Changing a minibinder against a GIY-YIG domain protein

The target was a GIY-YIG catalytic domain-containing protein from Actinomycetes. Its site combined loops and helices rich in arginine, lysine and small polar residues.

Target sequence: MEATALVTPDRLWSAQEVLVRPSPVPAAAGVYGWHFKQSPHPDLDAGRLLYVGIAPRYMANRTSTQNLRKRVRNHYRGNAASSTLRLTLGCLLGLELRRVGNGQKMTFGKAGEATLSQWMADNARVCWIEQNEPWTLESRLISPLDLPLNLAQNRHNAFHGRLEELRAGARQRAKELPISS

Starting 68-residue minibinder: MDFKDLMELFGFDSIKELDRLLKEDPVPLLAYLKKELKKQGLFSDEEIDSIIQDFLKSFAEEFYKENQ

This is the structural model for those sequences.
């Protein structure tokens, strides 16, 4: 089964293992999966595949330089504005989403993003499949797999409504708070 | 939004890459940008349009700097 490498991978990799030079994550197109040693939410199980993403994401960009290595690094080291996975995890973990800069950018702030990065270093584990056209594999994976942290193409998941409500609530609270400096 | 964060969110590594995609066919590119912002679930359609306008303005400014 194409998804076996993500659901029951031979190896899961920590931030410490993948953020080194040279990274074991290939500089290639593919699909990546995320497991968590501790659950980010009491209604979600630890130790299983919860989220899938792809690189590159733009199908028409035939010469894209986005790859598994770059995308995985951004999920571990970026912020909620640049990573939907980070946005989702931070909201589940109860971090406060804030408007920053001119008020259109939303992150957990410097301290919140640092807390999330440490939590992911401790708990988030990644695996992958190399694939030249990952959007086709992503579509086939999301429908049959229980991927509670994915929103797109995932309306059938039991957690979908809760995740939508959680992010909408975080957005509303961020809009009500003063812009963070 | 921060231009750098949007480039990362959209999955573009360089100004040159974005320039090429805009010159090849802007219609599917703009649709893709809207789709990626909608995935975040943080913005209304009007806010998304404003973010994209600001992003393209920032792109033009960055492109000008690189060609000075």
């Amino acid at each position: 089964m194409e998804a076996t490498a993500l659901v029951t991978p031979d190896r899961l990799w920590s931030a410490q293992e993948v953020l080194v030079r040279p990274s074991p994550v290939p500089a290639a197109a593919g699909v990546y999966g995320w497991h968590f040693k501790q659950s980010p939410h009491p209604d979600l199980d630890a130790g299983r595949l919860l989220y899938v993403g792809i690189a590159p994401r733009y199908m028409a960009n035939r010469t894209s330089t986005q790859n598994l290595r770059k995308r995985v690094r951004n999920h571990y080291r970026g912020n909620a504005a640049s990573s939907t996975l980070r946005l989702t995890l931070g909201c589940l973990l109860g971090l406060e989403l804030r408007r920053v800069g001119n008020g259109q950018k939303m992150t957990f702030g410097k301290a919140g993003e640092a807390t999330l990065s440490q939590w992911m270093a401790d708990n988030a584990r990644v695996c992958w499949i190399e694939q030249n056209e990952p959007w086709t594999l992503e579509s086939r994976l999301i429908s049959p797999l229980d991927l509670p942290l994915n929103l797109a193409q995932n309306r059938h998941n039991a957690f979908h409504g809760r995740l939508e409500e959680l992010r909408a609530g975080a957005r509303q609270r961020a809009k009500e708070l003063p812009i963070s400096s | 939004m921060d231009f750098k964060d949007l480039m990362e969110l959209f999955g573009f590594d360089s100004i040159k890459e974005l320039d090429r995609l805009l010159k090849e066919d802007p219609v599917p590119l703009l649709a893709y940008l809207k789709k990626e912002l909608k995935k975040q679930g943080l913005f209304s359609d009007e806010e998304i349009d404003s973010i994209i306008q600001d992003f393209l303005k920032s792109f033009a400014e960055e492109f000008y700097k690189e060609n000075q």

All structures and effects on binding described here were a prediction model's presumably reasonable guesses, not measurements. Each mutant was made from the best design so far, the working design, and compared with it.

The first mutant changed phenylalanine 43 to asparagine, in a binder loop that grazed target Gln104 and Arg171. Predicted affinity fell. The mutant could not be placed reliably on the target, suggesting that the aromatic ring supported the loop despite its faint contacts.

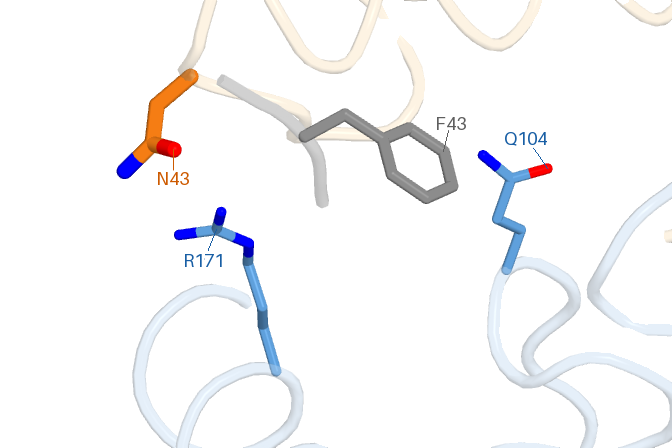
Phenylalanine 43 (gray) to asparagine (orange), overlaid on the earlier pose, with target Gln104 and Arg171 (blue). Throughout, dashed lines are the polar contacts of just the one model drawn; only those that persist from model to model count as bonds in the text.

Phenylalanine 12 to histidine altered another loop residue, one lightly touching target Tyr58 and Asn61. The change destabilized the modelled complex. No dependable binding arrangement emerged, perhaps because the more polar ring fitted less well within the binder.

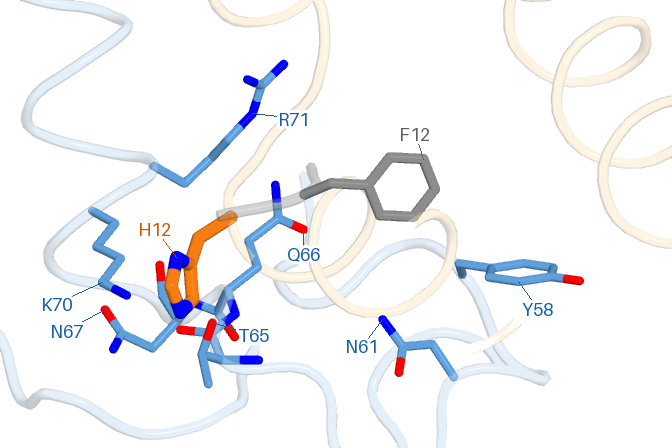
Phenylalanine 12 to histidine, overlaid on the earlier pose, near target Tyr58 and Asn61.

Glutamate 8 to aspartate shortened a first-helix residue that lay against target Asn74 and Ser82 and held Arg71 through a salt bridge and a backbone hydrogen bond. This mutant was predicted to outbind the working design and replaced it. Asp8 kept only the backbone bond, while binder Gln40 gained contact with target Leu87. The shorter acid may have let the binder settle differently, though its own contacts did not explain the gain.

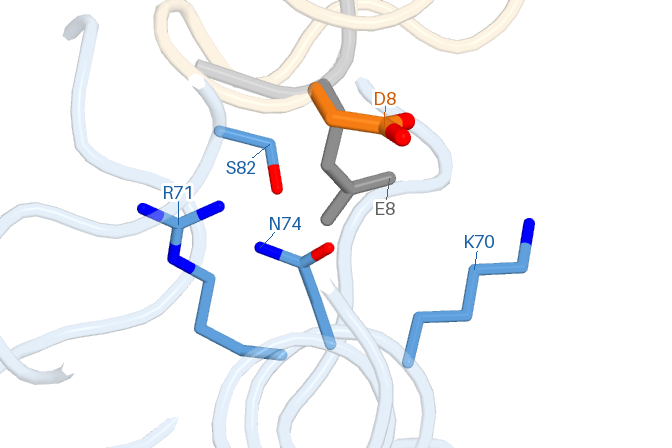
Glutamate 8 to aspartate, with target Arg71, Asn74 and Ser82.

In the second helix, glutamate 17 to leucine replaced a hydrogen-bonding partner of target Asn61 and Ser64. Computed affinity dropped sharply. The binder's placement became uncertain, plausibly because a hydrocarbon side chain cannot hydrogen-bond to this polar loop.

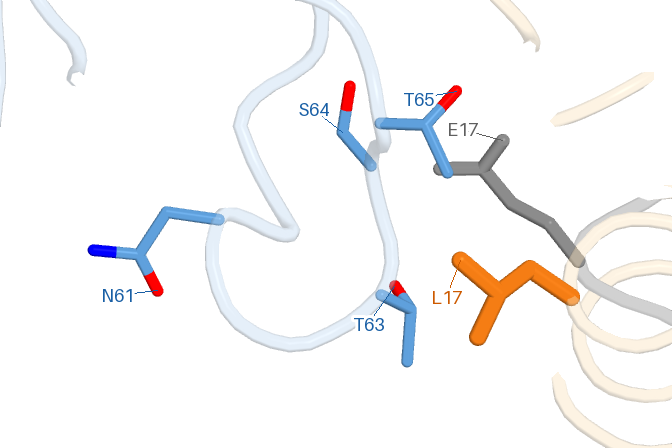
Glutamate 17 to leucine, with target Asn61 and Ser64.

The next mutant combined aspartate 2 to alanine, near the amino terminus, with glutamate 36 to aspartate, in the third helix. The original acids formed salt bridges with target Lys105 and Arg57, respectively. Together the changes greatly destabilized the predicted complex, leaving no trustworthy structure. Removing one charge and shortening the other's reach could each have contributed.

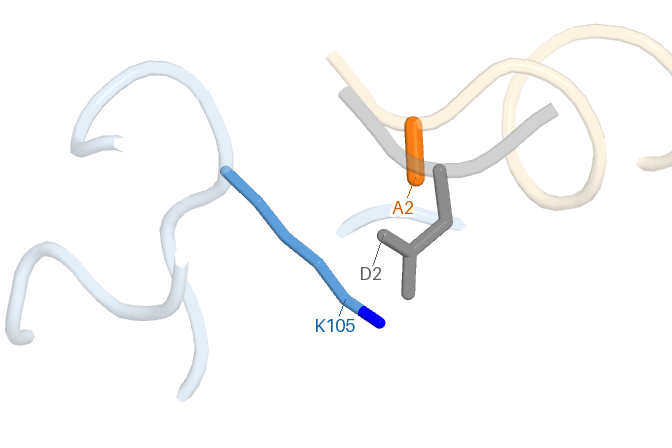
Aspartate 2 to alanine, with target Lys105.

Leucine 9 to glutamine altered a first-helix residue that rested on target Ser82 and made a backbone hydrogen bond to Arg57. The mutant was expected to bind far more weakly than the working design. It found no clear position, suggesting that a polar amide was costly to bury here.

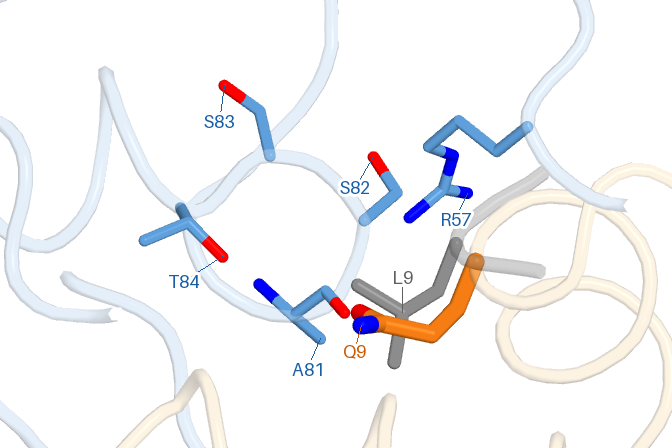
Leucine 9 to glutamine, with target Arg57 and Ser82.

Leucine 9 to serine came with glutamate 17 to aspartate, shrinking the residues that met target Ser82 and Asn61, respectively. Predicted affinity was much lower, and the bound arrangement was unresolved. Lost nonpolar bulk, an acid too short for its hydrogen bonds, or both might have been responsible.

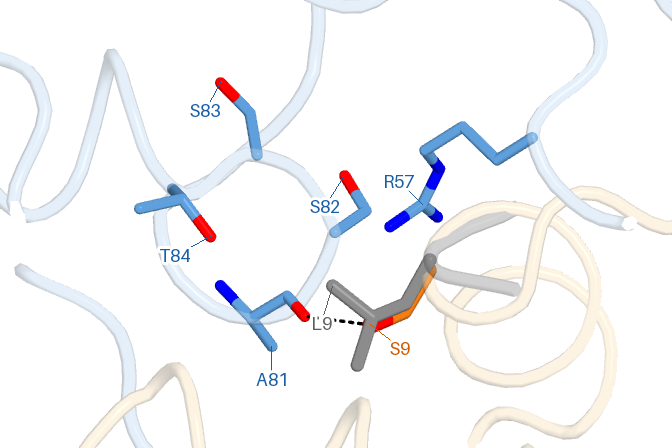
Leucine 9 to serine, with target Arg57 and Ser82.

Phenylalanine 10 to leucine removed a first-helix ring that brushed target Arg57. The modelled complex became less stable. Leu10 brushed the same arginine, while binder Met1 traded its contacts with target Gln104 for Ala81. The ring may have helped position the helix and the terminus before it.

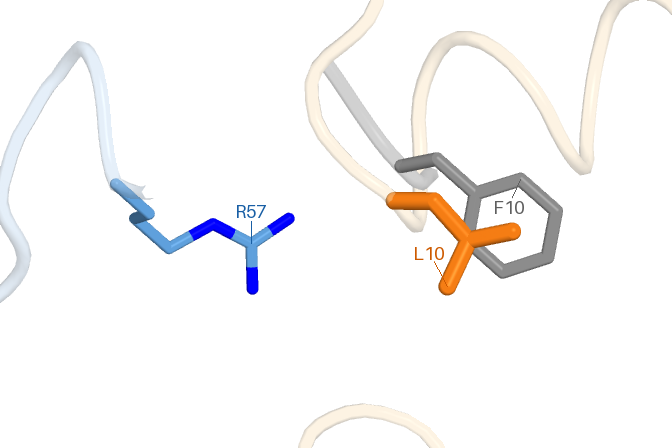
Phenylalanine 10 to leucine, with target Arg57.

Leucine 9 to asparagine, beside target Ser82, was paired with aspartate 13 to tyrosine. Binder Asp13, in a loop, had hydrogen-bonded to target Thr65 and the Gln66 backbone and formed a salt bridge with Lys70. The mutant fell far short of the working design in predicted binding and had no reliable placement. The amide echoed the earlier glutamine, but exchanging a well-connected acid for a bulky ring could have mattered as much.

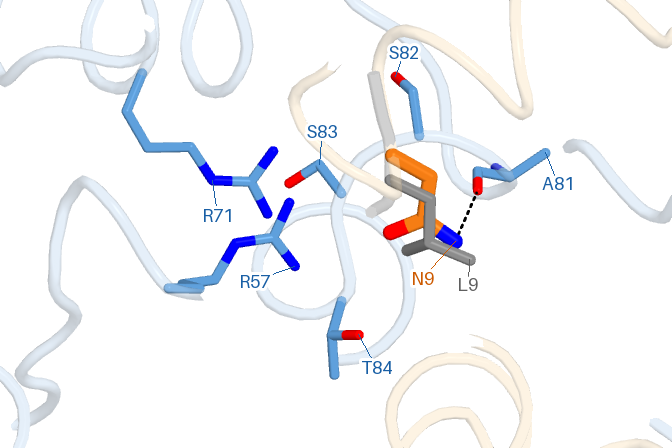
Leucine 9 to asparagine, with target Arg57, Arg71 and Ser82.

Phenylalanine 43 to tyrosine added a hydroxyl to the ring near target Gln104 and Arg171. Predicted affinity rose, and the change was kept. Tyr43 only skimmed target Gln104 and Met106, so contacts offered little explanation. Unlike asparagine, tyrosine added polarity while preserving the ring, which may have suited this loop.

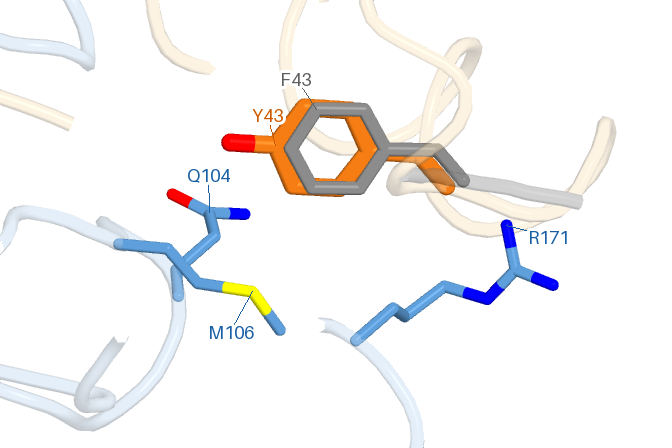
Phenylalanine 43 to tyrosine, with target Gln104, Met106 and Arg171.

Aspartate 5 to threonine accompanied glutamine 40 to methionine. In the first helix, binder Asp5 had touched target Ser82, hydrogen-bonded to Asn79 and formed a salt bridge with Lys105. In the third, Gln40 had touched target Leu87 and made backbone-mediated hydrogen bonds with Ala80 and Arg167. The pair stabilized the computed complex and was carried forward. Both new residues lay against target Ala81, Thr5 hydrogen-bonded to target Lys105, and Met40 retained the bond to target Arg167. Binder Tyr43 also gained a hydrogen bond to the target's Gln104 backbone. Nonpolar cover for the alanine plausibly helped, but neither change could be credited alone.

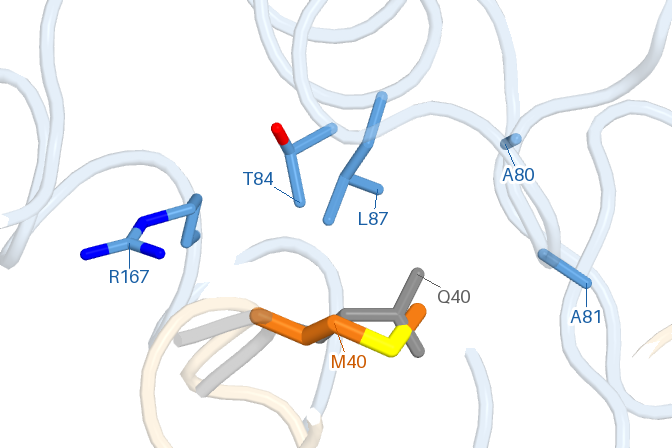
Glutamine 40 to methionine, with target Ala80, Ala81, Leu87 and Arg167.

Leucine 9 to phenylalanine enlarged the residue contacting target Arg57 and Ser82. The mutant was predicted to bind less well than the working design. Phe9 preserved those contacts, leaving the cause unclear. With the polar replacements, this suggested a preference for both leucine's hydrophobicity and its shape.

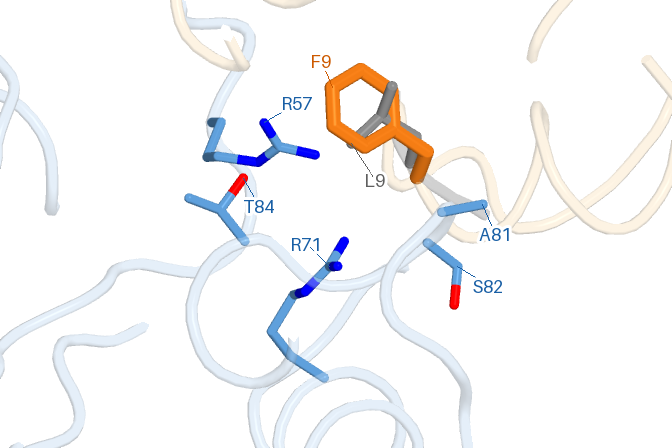
Leucine 9 to phenylalanine, with target Arg57 and Ser82.

Phenylalanine 12 to alanine was combined with tyrosine 32 to glutamine. The former ring had grazed target Tyr58 and Asn61, and the latter, in the third helix, had leaned on target Arg57 and Tyr58. Expected affinity fell steeply, with no convincing bound structure. Losing either ring could have undermined the binder's fold or its packing around target Tyr58.

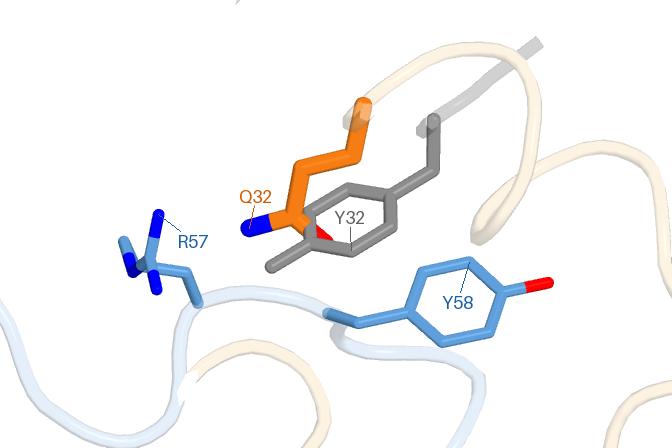
Tyrosine 32 to glutamine, overlaid on the earlier pose, with target Arg57 and Tyr58.

Lysine 39 to alanine trimmed a third-helix residue that contacted target Leu151 and Ala152, made a backbone hydrogen bond to Arg167 and sat near the like-charged Arg57. Modelled stability was about unchanged, and lysine stayed. Ala39 made only faint contact with target Leu151 and Arg167, so relief from repulsion may have offset the lost interactions.

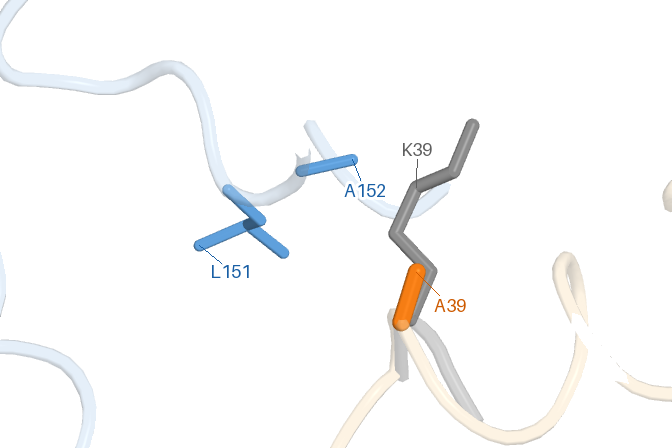
Lysine 39 to alanine, with target Leu151 and Ala152.

Leucine 42 to asparagine altered a loop residue nestled among target Leu87, Leu97, Met106 and Arg171. In predicted binding, the mutant trailed the working design by a wide margin. Asn42 lost contact with both leucines, and binder Ile51 left target Gln104, although binder Glu17 gained a bond to the target's Thr65 backbone. The largely hydrophobic patch probably suited an amide poorly.

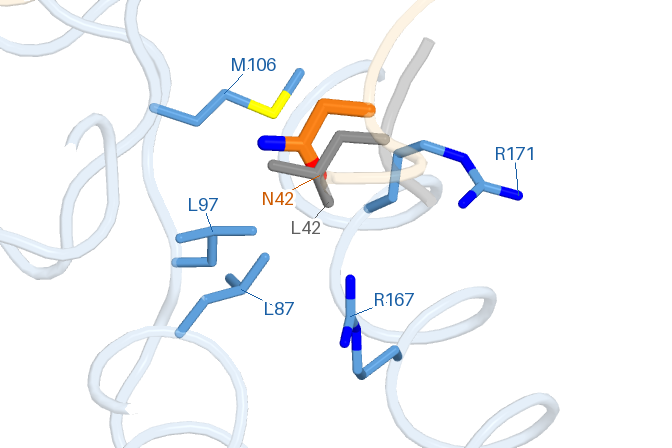
Leucine 42 to asparagine, with target Leu87, Leu97, Met106 and Arg171.

Tyrosine 43 to phenylalanine reverted the residue now hydrogen-bonded to the target's Gln104 backbone. Computed affinity was greatly lowered. Phe43 merely grazed target Gln104 and Arg171, while binder Lys39 and Ile51 lost contact with target Ala152 and Gln104, respectively. The hydroxyl had apparently become an anchor for the surrounding region.

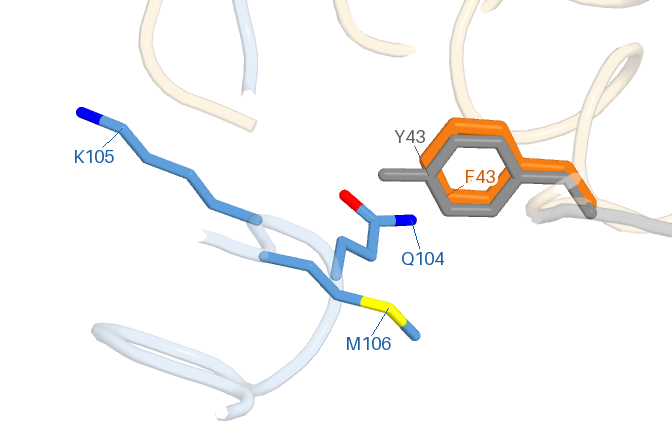
Tyrosine 43 to phenylalanine, with target Gln104, Lys105 and Met106.

The best design carried aspartate 5 to threonine, glutamate 8 to aspartate, glutamine 40 to methionine and phenylalanine 43 to tyrosine. It was predicted to bind far better than the start, with a confidently modelled interface.

Final sequence: MDFKTLMDLFGFDSIKELDRLLKEDPVPLLAYLKKELKKMGLYSDEEIDSIIQDFLKSFAEEFYKENQ

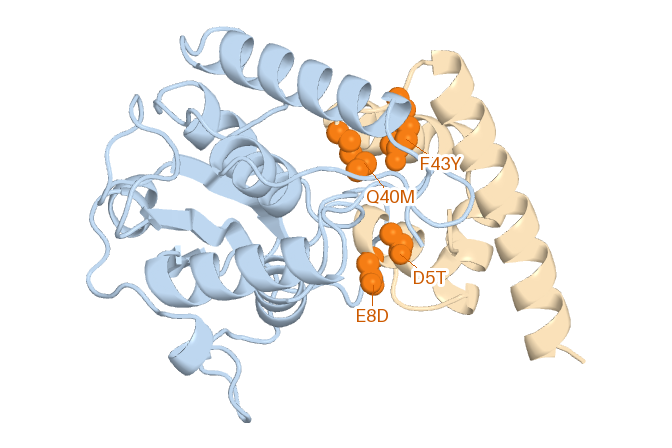
The final complex, with the target pale blue, the binder pale orange and the changed side chains as orange spheres.

For this target, the predictions favored leucine at binder position 9, against target Ser82, and at 42, on the patch of target Leu87, Leu97 and Met106. They favored tyrosine at 43 to reach the target's Gln104 backbone, glutamate at 17 beside target Asn61, the shorter acid at 8, and threonine 5 with methionine 40 around target Ala81. Phenylalanines 10 and 12 were worth keeping despite their sparse contacts, whereas position 39 tolerated alanine. Support for the acids at 2, 13 and 36, facing the target's positive charges, and for tyrosine 32 came only from paired changes. The predictions argued against polar side chains at 9 or 42, a large ring at 9, leucine at 17, and losing either the ring or the hydroxyl at 43.